Mutations in a minibinder against a Calditrichota DUF503 domain-containing protein

The binder covers a largely hydrophobic face formed by the β-strands of its target, a DUF503 domain-containing protein from Calditrichota. Valine, alanine and isoleucine side chains line this surface, alongside serines, a glutamate and neighbouring loops. The binder is a 64-residue protein with three helices. All structures and binding effects described here come from prediction rather than measurement.

Target sequence: MKMTVGLLAIEIIIPQSGSLKDKRMVINHIKDRLQGKFNVSVAEVGYQEKWQRAQVAIAQVSADRNYVEKTLHKIFRLSDDEHQFEIITYEFEYI

Starting binder sequence: SQEALEKKMGKKILPLIIFAKQKGIAKEVVQELVDVAAANPDISVEELKRRAIIYNAEFRKANQ

Computed backbone of the complex, before any changes:
């Protein structure tokens, strides 16, 4: 069975974060919300030592490529509407 | 079930993709490893990472 992997990588700024602890709380909220609402995996993959910056990767594996595309675009729209952080760059990739 | 398989694979594939980006592993090699994981549900992330290094070296050599 052929599987599609979709990856959405976002780089975010968290203006109100004043510590790594503050950032961790925002990142955990992102992870819990997305993994609870969608069948996706989420990880912080860059800027781990920065208080106000993070790179977050969101991945989904499915045999249905259209489902993967729809899910990741919905996640992007929800993330772009968030008030706790701002997306500065993003990339969609399908493998 | 298909949903259960996709969830199980997702948990393995994200660490594999993160590793692959750090090491410059070709997209084609990652796709092959996803197919391996689908065919071998009990394969570990660590074994997938090990194969990624080997397969990528072979891929780059073949596509010079």
């Amino acid at each position: 069975m052929k599987m599609t992997v979709g990856l959405l990588a976002i780089e975010i700024i968290i203006p109100q974060s004043g510590s790594l602890k503050d950032k961790r709380m925002v990142i955990n909220h992102i992870k819990d919300r997305l993994q609870g609402k969608f069948n996706v995996s989420v990880a912080e993959v860059g800027y781990q030592e920065k208080w106000q910056r993070a790179q977050v990767a969101i991945a989904q594996v499915s045999a249905d490529r259209n489902y993967v595309e729809k899910t990741l675009h919905k996640i992007f729209r929800l993330s772009d509407d968030e008030h706790q952080f701002e997306i500065i760059t993003y990339e969609f990739e399908y493998i | 079930s298909q949903e259960a398989l996709e969830k199980k694979m997702g948990k393995k594939i994200l660490p594999l993709i993160i590793f692959a980006k750090q090491k410059g592993i070709a997209k084609e090699v990652v796709q092959e490893l996803v197919d391996v994981a689908a065919a071998n549900p009990d394969i570990s992330v660590e074994e997938l990472k090990r194969r990624a290094i080997i397969y990528n070296a072979e891929f780059r050599k073949a596509n010079q």

Target residues are labelled as such, and all others belong to the binder. In the starting model, helix 1 lays M9, I13, L14, I17 and I18 across the strands. Near one end, E6 hydrogen-bonds to target S62 and the backbone of target A63, and near the other, K21 forms a salt bridge with target E93. Helix 2 covers target V5 and I95. Each mutant is built on and compared with the working design, meaning the best design so far, initially the starting sequence.

(1) The E6P+L14I mutant looks like a large step backward in predicted binding. P6 gives up the glutamate's hydrogen bonds and its packing against target M3, V61 and S62. I14 trades target V42 for target A57, G10 loses its backbone hydrogen bond to target S41, and A4 comes against target N39 and Q60. Proline lacks a polar side chain and can distort a helix, making it a plausible cause, although L14I may contribute.

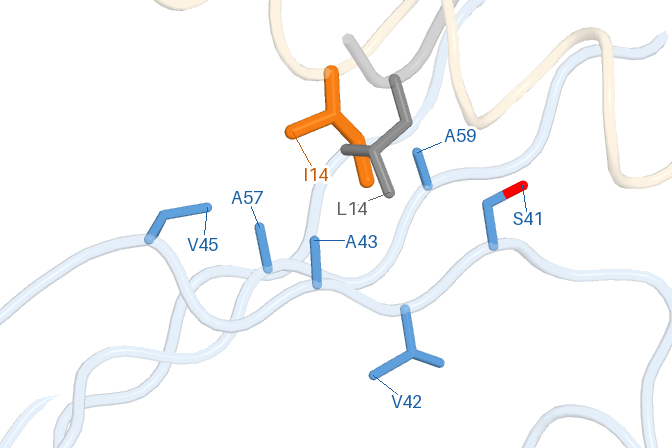
L14I beside target S41, V42, A43, A57 and A59, with the old side chain gray, the new one orange and target residues blue. Each close-up shows one of several predicted models, with close polar atoms joined by dashes; only those that persist from model to model count as bonds in the text.

(2) Predicted affinity for the L14I+E47D mutant goes down. I14 retains the leucine's partners, target S41, V42, A43 and A59, and adds target A57, while I17 comes away from target V5. Position 47, in helix 3, has no stable contact before or after. Isoleucine and aspartate both favor helices less than the residues they replace, which may matter more than the modest change in contacts.

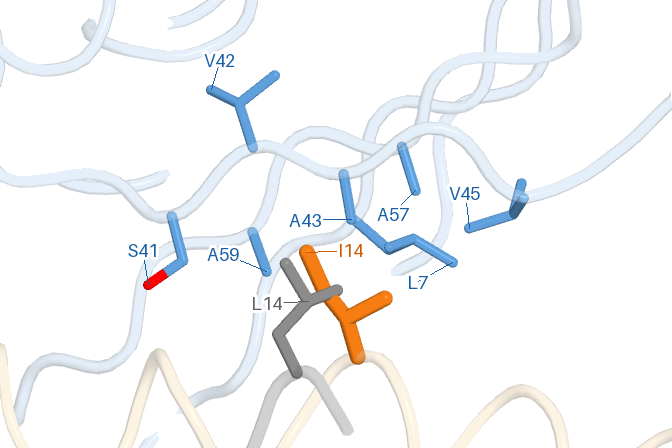
L14I among target L7, S41, V42, A43, A57 and A59.

(3) E6Y+K21Q+V34L is predicted to weaken binding greatly. It replaces the glutamate bonded to target S62 and A63, removes the charge paired with target E93, and enlarges the helix 2 side chain resting on target V5. The mutant cannot be placed reliably on the target, so its contacts are unknown. Disturbing the polar links at both ends of helix 1 may be responsible.

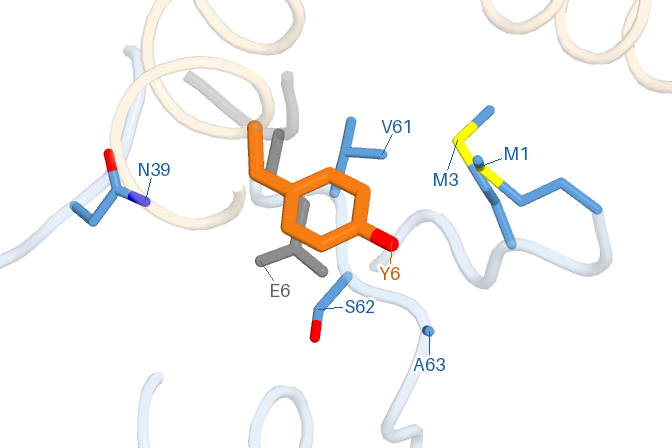
E6Y with target M3, V61, S62 and A63.

(4) For modelled binding to the target, E3M+I17Y+I18L is harmful. M3 settles against target N39, and L18 keeps the contact with target V45. Y17 leaves target V5 for target L7 and E93, hydrogen-bonding to the latter, and K21 gains a salt bridge to target E91. However, G10 loses its bond to target S41 and L14 its contact with target A43, suggesting that the new side chains shift helix 1 on the strands.

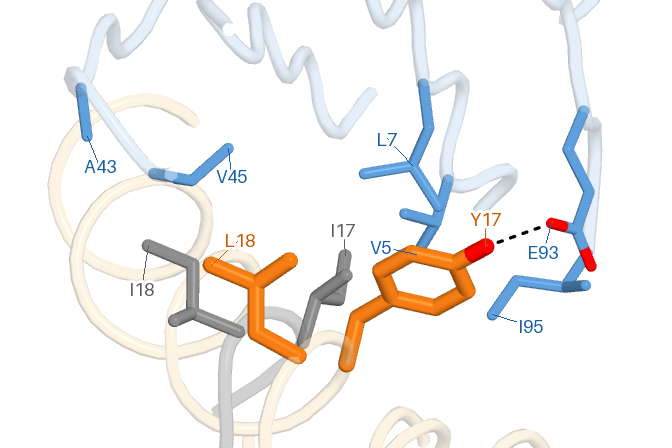
I17Y+I18L with target V5, L7, V45 and E93.

(5) The binder receives E3N+I18F+K27Q, and the predicted outcome is a decline. N3 gains a hydrogen bond to target N39, and F18 reaches beyond target V45 to target L7 and A57. In helix 2, Q27 only grazes target Y94 and I95, whereas the lysine lies against the latter. The added contacts may not repay that loss or the cost of accommodating an aromatic ring.

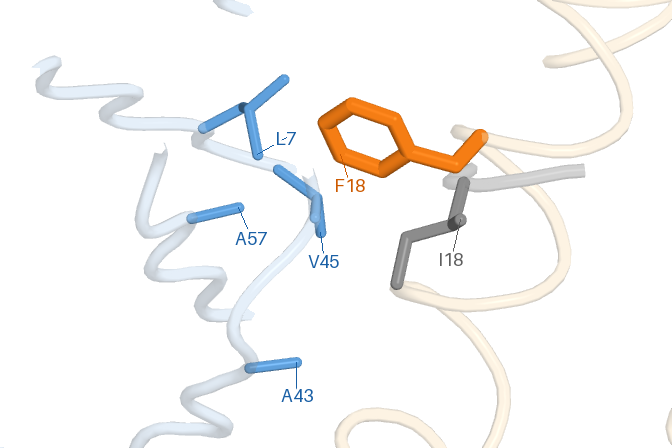
I18F with target L7, A43, V45 and A57.

(6) The E6Y+K7Y+I18M+D35W mutant looks like a major setback in the predictions. Aromatic residues replace E6 at target S62 and A63, K7 at target N39, and D35 in its salt bridge with target K2, while methionine replaces the isoleucine on target V45. No dependable binding arrangement emerges. Large rings may suit these polar sites poorly, but their separate effects are unknown.

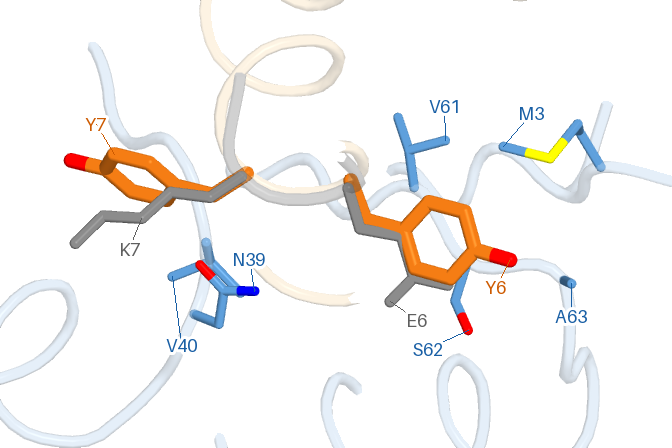
E6Y+K7Y with target M3, N39, S62 and A63.

(7) Predicted affinity for the K8Q+V29T mutant goes up. Neither position 8 in helix 1 nor position 29 in helix 2 makes lasting contact with the target, before or after mutation, and I17 loses its packing against target V5. The contacts do not explain the gain. Both mutations enter the working design.

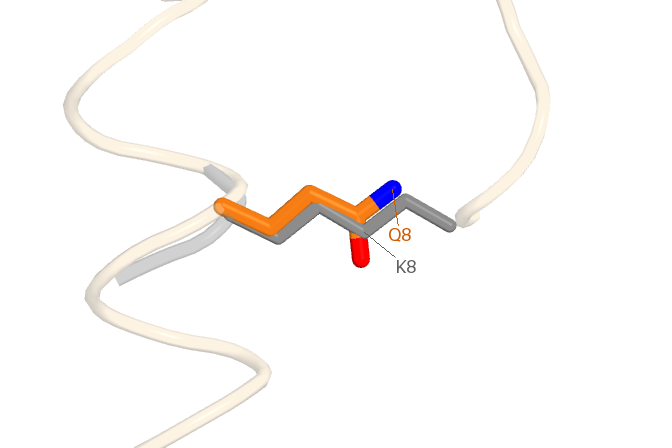
K8Q, with no target residue near enough to be drawn.

(8) K11F+V34F is computed to weaken binding sharply. Where the lysine only brushes target S41, F11 rests against target Q35 and S41 and bonds to the serine through its backbone. F34 keeps target V5 and adds target I95, and E3 and K7 also gain contacts. Yet E6 loses its hydrogen bonds to target S62 and A63, and M9 leaves target M3. The rings may make their contacts at the expense of this more valuable site.

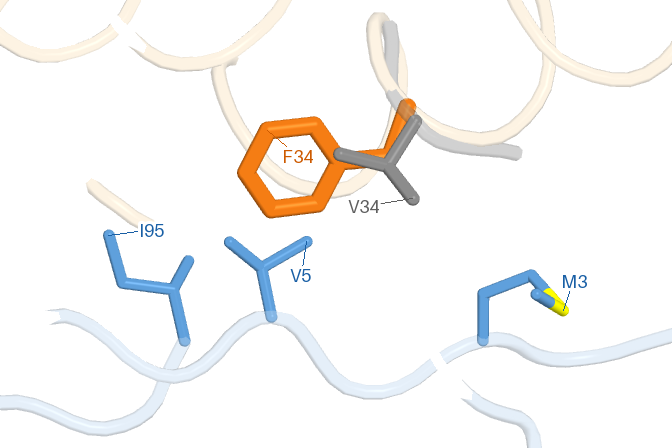
V34F with target M3, V5 and I95.

(9) For predicted binding, E3D+K7I+K11E+L14I is very harmful. D3 hydrogen-bonds to target N39, I7 remains against that residue, and I14 adds target A57. Backbone hydrogen bonding to target S41 passes from G10 to I7 and E11, while E6 loses target M3 and its bond to target A63. The pattern suggests that helix 1 has slipped, although no single mutation can be blamed.

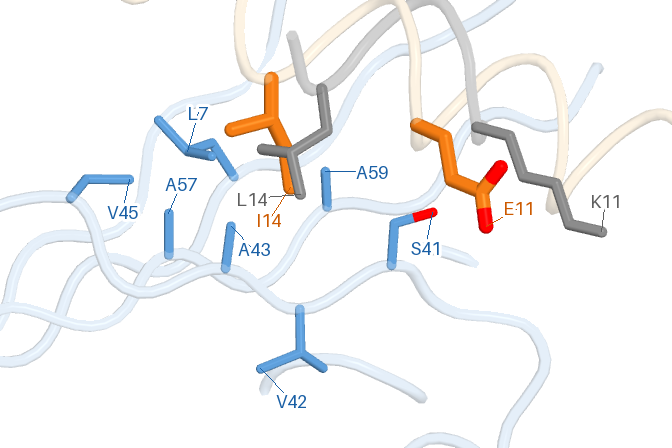
L14I+K11E with target S41, V42, A43, A57 and A59.

(10) With E6D+K11F+K27Y, the computed outcome is a steep decline. D6 keeps the glutamate's charge on a shorter arm, which may fail to reach target S62 and A63. F11 introduces a ring at a position near target S41, and Y27 replaces a lysine that touches target I95 and bonds to the backbone of target Y94. The modelled complex is too uncertain to show what the new residues do.

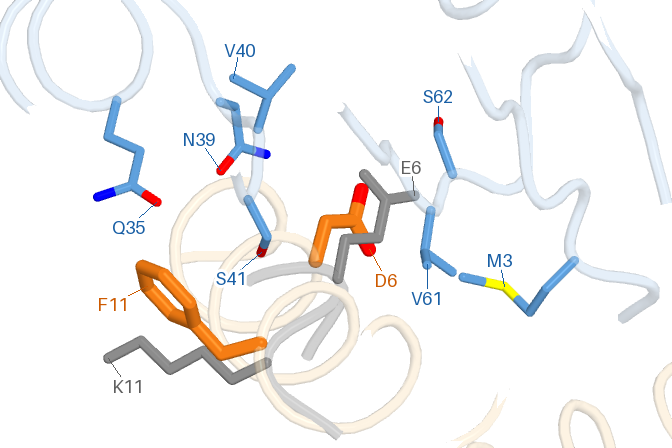
E6D+K11F with target M3, Q35, S41 and S62.

(11) The E3N+L5A+G10H+K21R mutant looks much weaker in the predictions. N3 makes no stable contact, and A5 loses the leucine's hold on target M3. H10 exchanges the glycine's backbone bond to target S41 for packing against target N39, Q60 and V61, with hydrogen bonds to target N39 and the target V61 backbone. R21 pairs with target E91 as well as target E93, while E6 loses target V61. Histidine may be too bulky or polar here, or the loss of L5 may outweigh the gains.

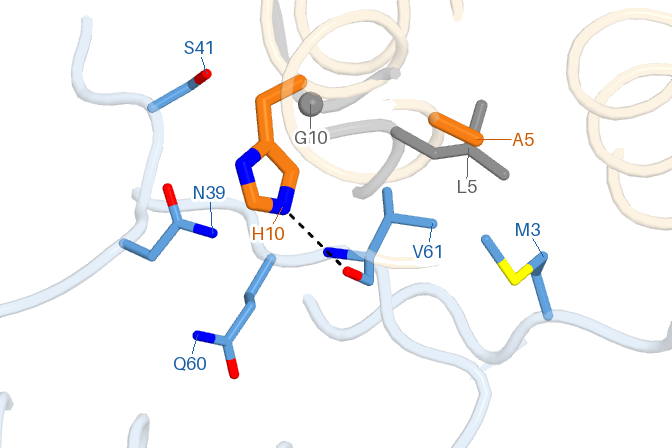
G10H+L5A with target M3, N39, Q60 and V61.

(12) Predicted affinity for the I17V+Q31R+A37L mutant rises. R31 keeps the glutamine's contact with target I95 and adds hydrogen bonds to the backbones of target M3 and I95. It also lies against target K2, despite their like charges. V17 only skims the surface, as the isoleucine does, and position 37 remains without a stable contact. Arginine's reach and hydrogen-bond donors offer the likeliest explanation, although its effect is not isolated. All three mutations are carried forward.

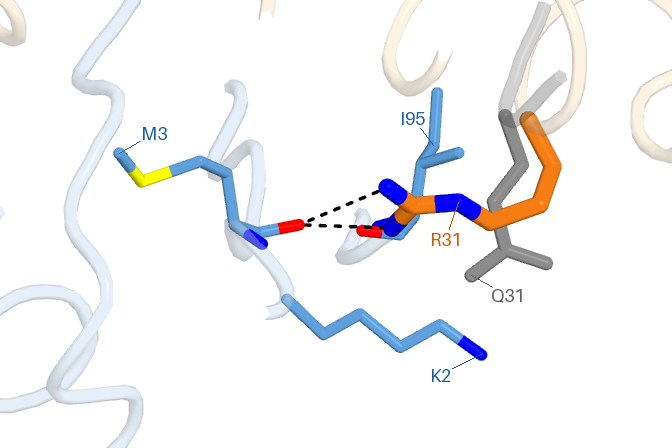
Q31R with target K2, M3 and I95.

(13) Q2H+E6F+L14R+V17A is predicted to weaken binding severely. The binder adopts a different placement, with F6 against target L7, A9, E91 and E93 instead of the site around target S62. R14 leaves the leucine's patch to pair with target E93 and rest on target I95, while H2 and A17 make only glancing contacts. Losing the glutamate's hydrogen bonds and putting a charge at a hydrophobic position could each disfavor the original placement.

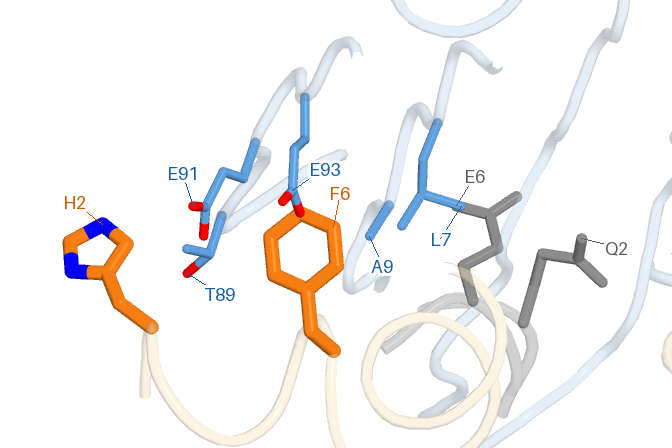
E6F+Q2H with target L7, A9, T89, E91 and E93, with the old binder superimposed on the new placement.

(14) For modelled binding, G10V+K27R+I43L+N56D is beneficial. V10 gives up the backbone bond to target S41 and nestles against target V40, Q60 and V61, plausibly filling space that glycine leaves empty. R27 keeps the bond to the target Y94 backbone and trades packing on target I95 for a salt bridge with target E93. E6 and I13 lose target V61, and K7 loses target N39. Loop residue L43 and helix 3 residue D56 make no stable contacts, so V10 and R27 are the more likely contributors. All four mutations join the working design.

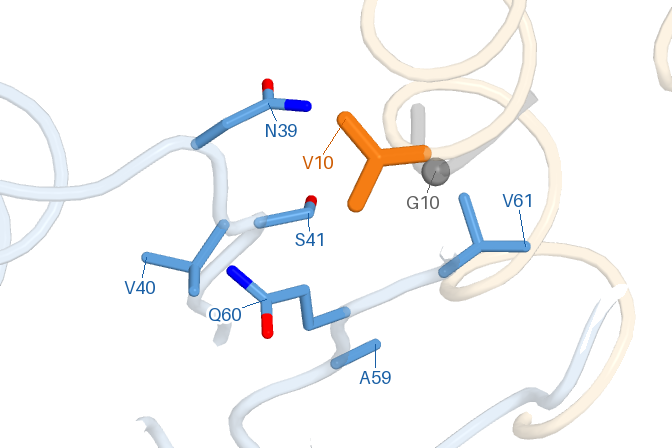
G10V with target V40, S41, Q60 and V61.

(15) The binder receives E6W+R31K+V34A, and the expected outcome for binding is a large decline. W6 touches target S62 but loses target M3 and the glutamate's hydrogen bonds. K31 keeps the bond to the target M3 backbone but loses the one to target I95, and A34 scarcely reaches target V5. V10 also moves from target Q60 and V61 to target N39 and S41. Losses on both helices probably add together.

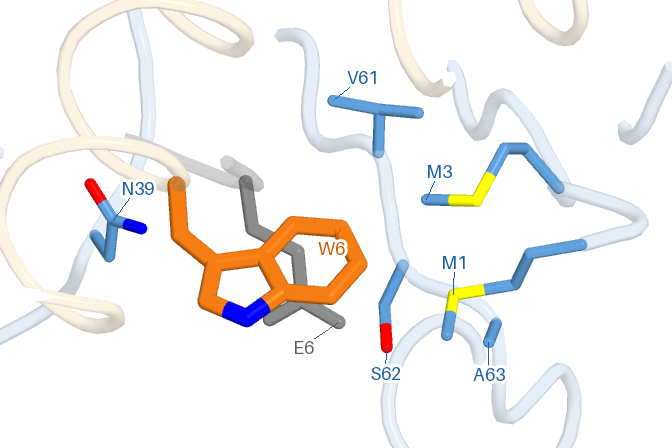
E6W with target M3, V61, S62 and A63.

(16) The Q2E+M9Q+V45E+F59L mutant looks like a long step backward in computed binding. Q9 only brushes target M3 and V61, where methionine makes hydrophobic contact, and E6 loses its bond to target A63. E2 loses the glutamine's faint contacts. A polar amide probably suits the patch at position 9 poorly. Binder positions 45 and 59, in helix 3, have no stable target contact, but their mutations could affect the fold.

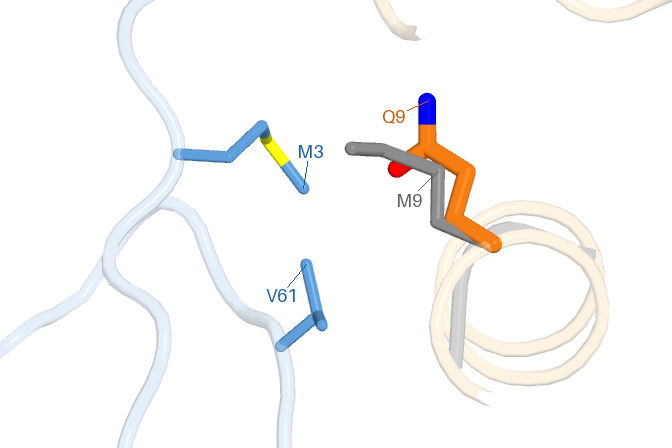
M9Q with target M3 and V61.

(17) Predicted affinity for the E6N+K21N+R31Q mutant falls sharply. Shorter, neutral amides replace the charged residues that link the binder to target S62 and A63, to target E93, and to the backbones of target M3 and I95. The mutant has no reliable placement, so loss of these links is a plausible but unconfirmed cause.

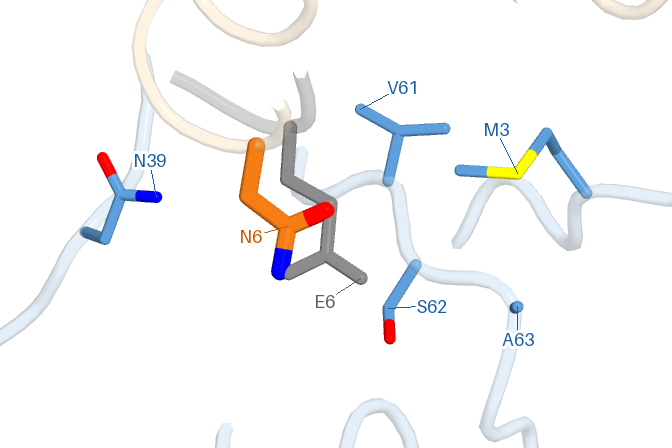
E6N with target M3, N39, S62 and A63.

The best design overall is mutant 14, which carries K8Q+G10V+I17V+K27R+V29T+Q31R+A37L+I43L+N56D. It is predicted to bind far better than the starting design, and its interface is modelled with confidence.

Final binder sequence: SQEALEKQMVKKILPLVIFAKQKGIARETVRELVDVLAANPDLSVEELKRRAIIYDAEFRKANQ

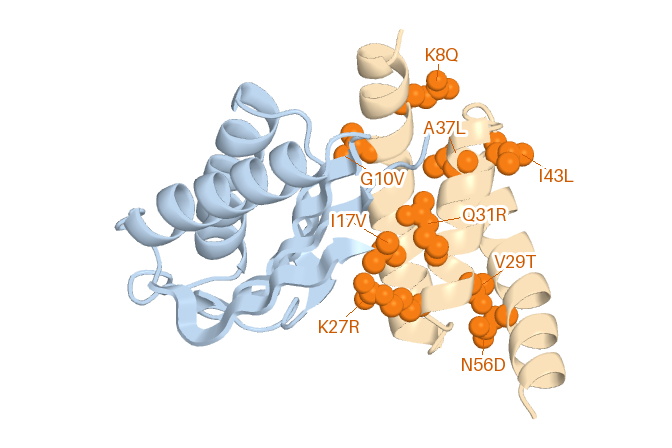
The final complex, with the target pale blue, the binder pale orange and side chains that differ from the start as orange spheres.

The predictions favor a binder that lays aliphatic side chains of moderate size across the target's strands. On helix 1, M9 covers target M3 and V61, V10 fits against target V40, Q60 and V61, and L14 occupies the patch around target A43 and A59. I13, V17 and I18 meet target V5, L7 and V45, respectively. On helix 2, V30 covers target I95 and V34 covers target V5.

Around this hydrophobic center, the predictions favor long, charged side chains: E6 for target S62 and A63, K21 and R27 for target E93, and R31 for the backbones of target M3 and I95. Every mutant that replaces E6 fares far worse, even with aspartate. Because mutations always come in groups, individual preferences remain inferences. With that limit, the predictions argue against replacing E6, putting a polar residue at position 9, exchanging L14 for isoleucine or arginine, and adding aromatic rings whose new contacts displace existing hydrogen bonds.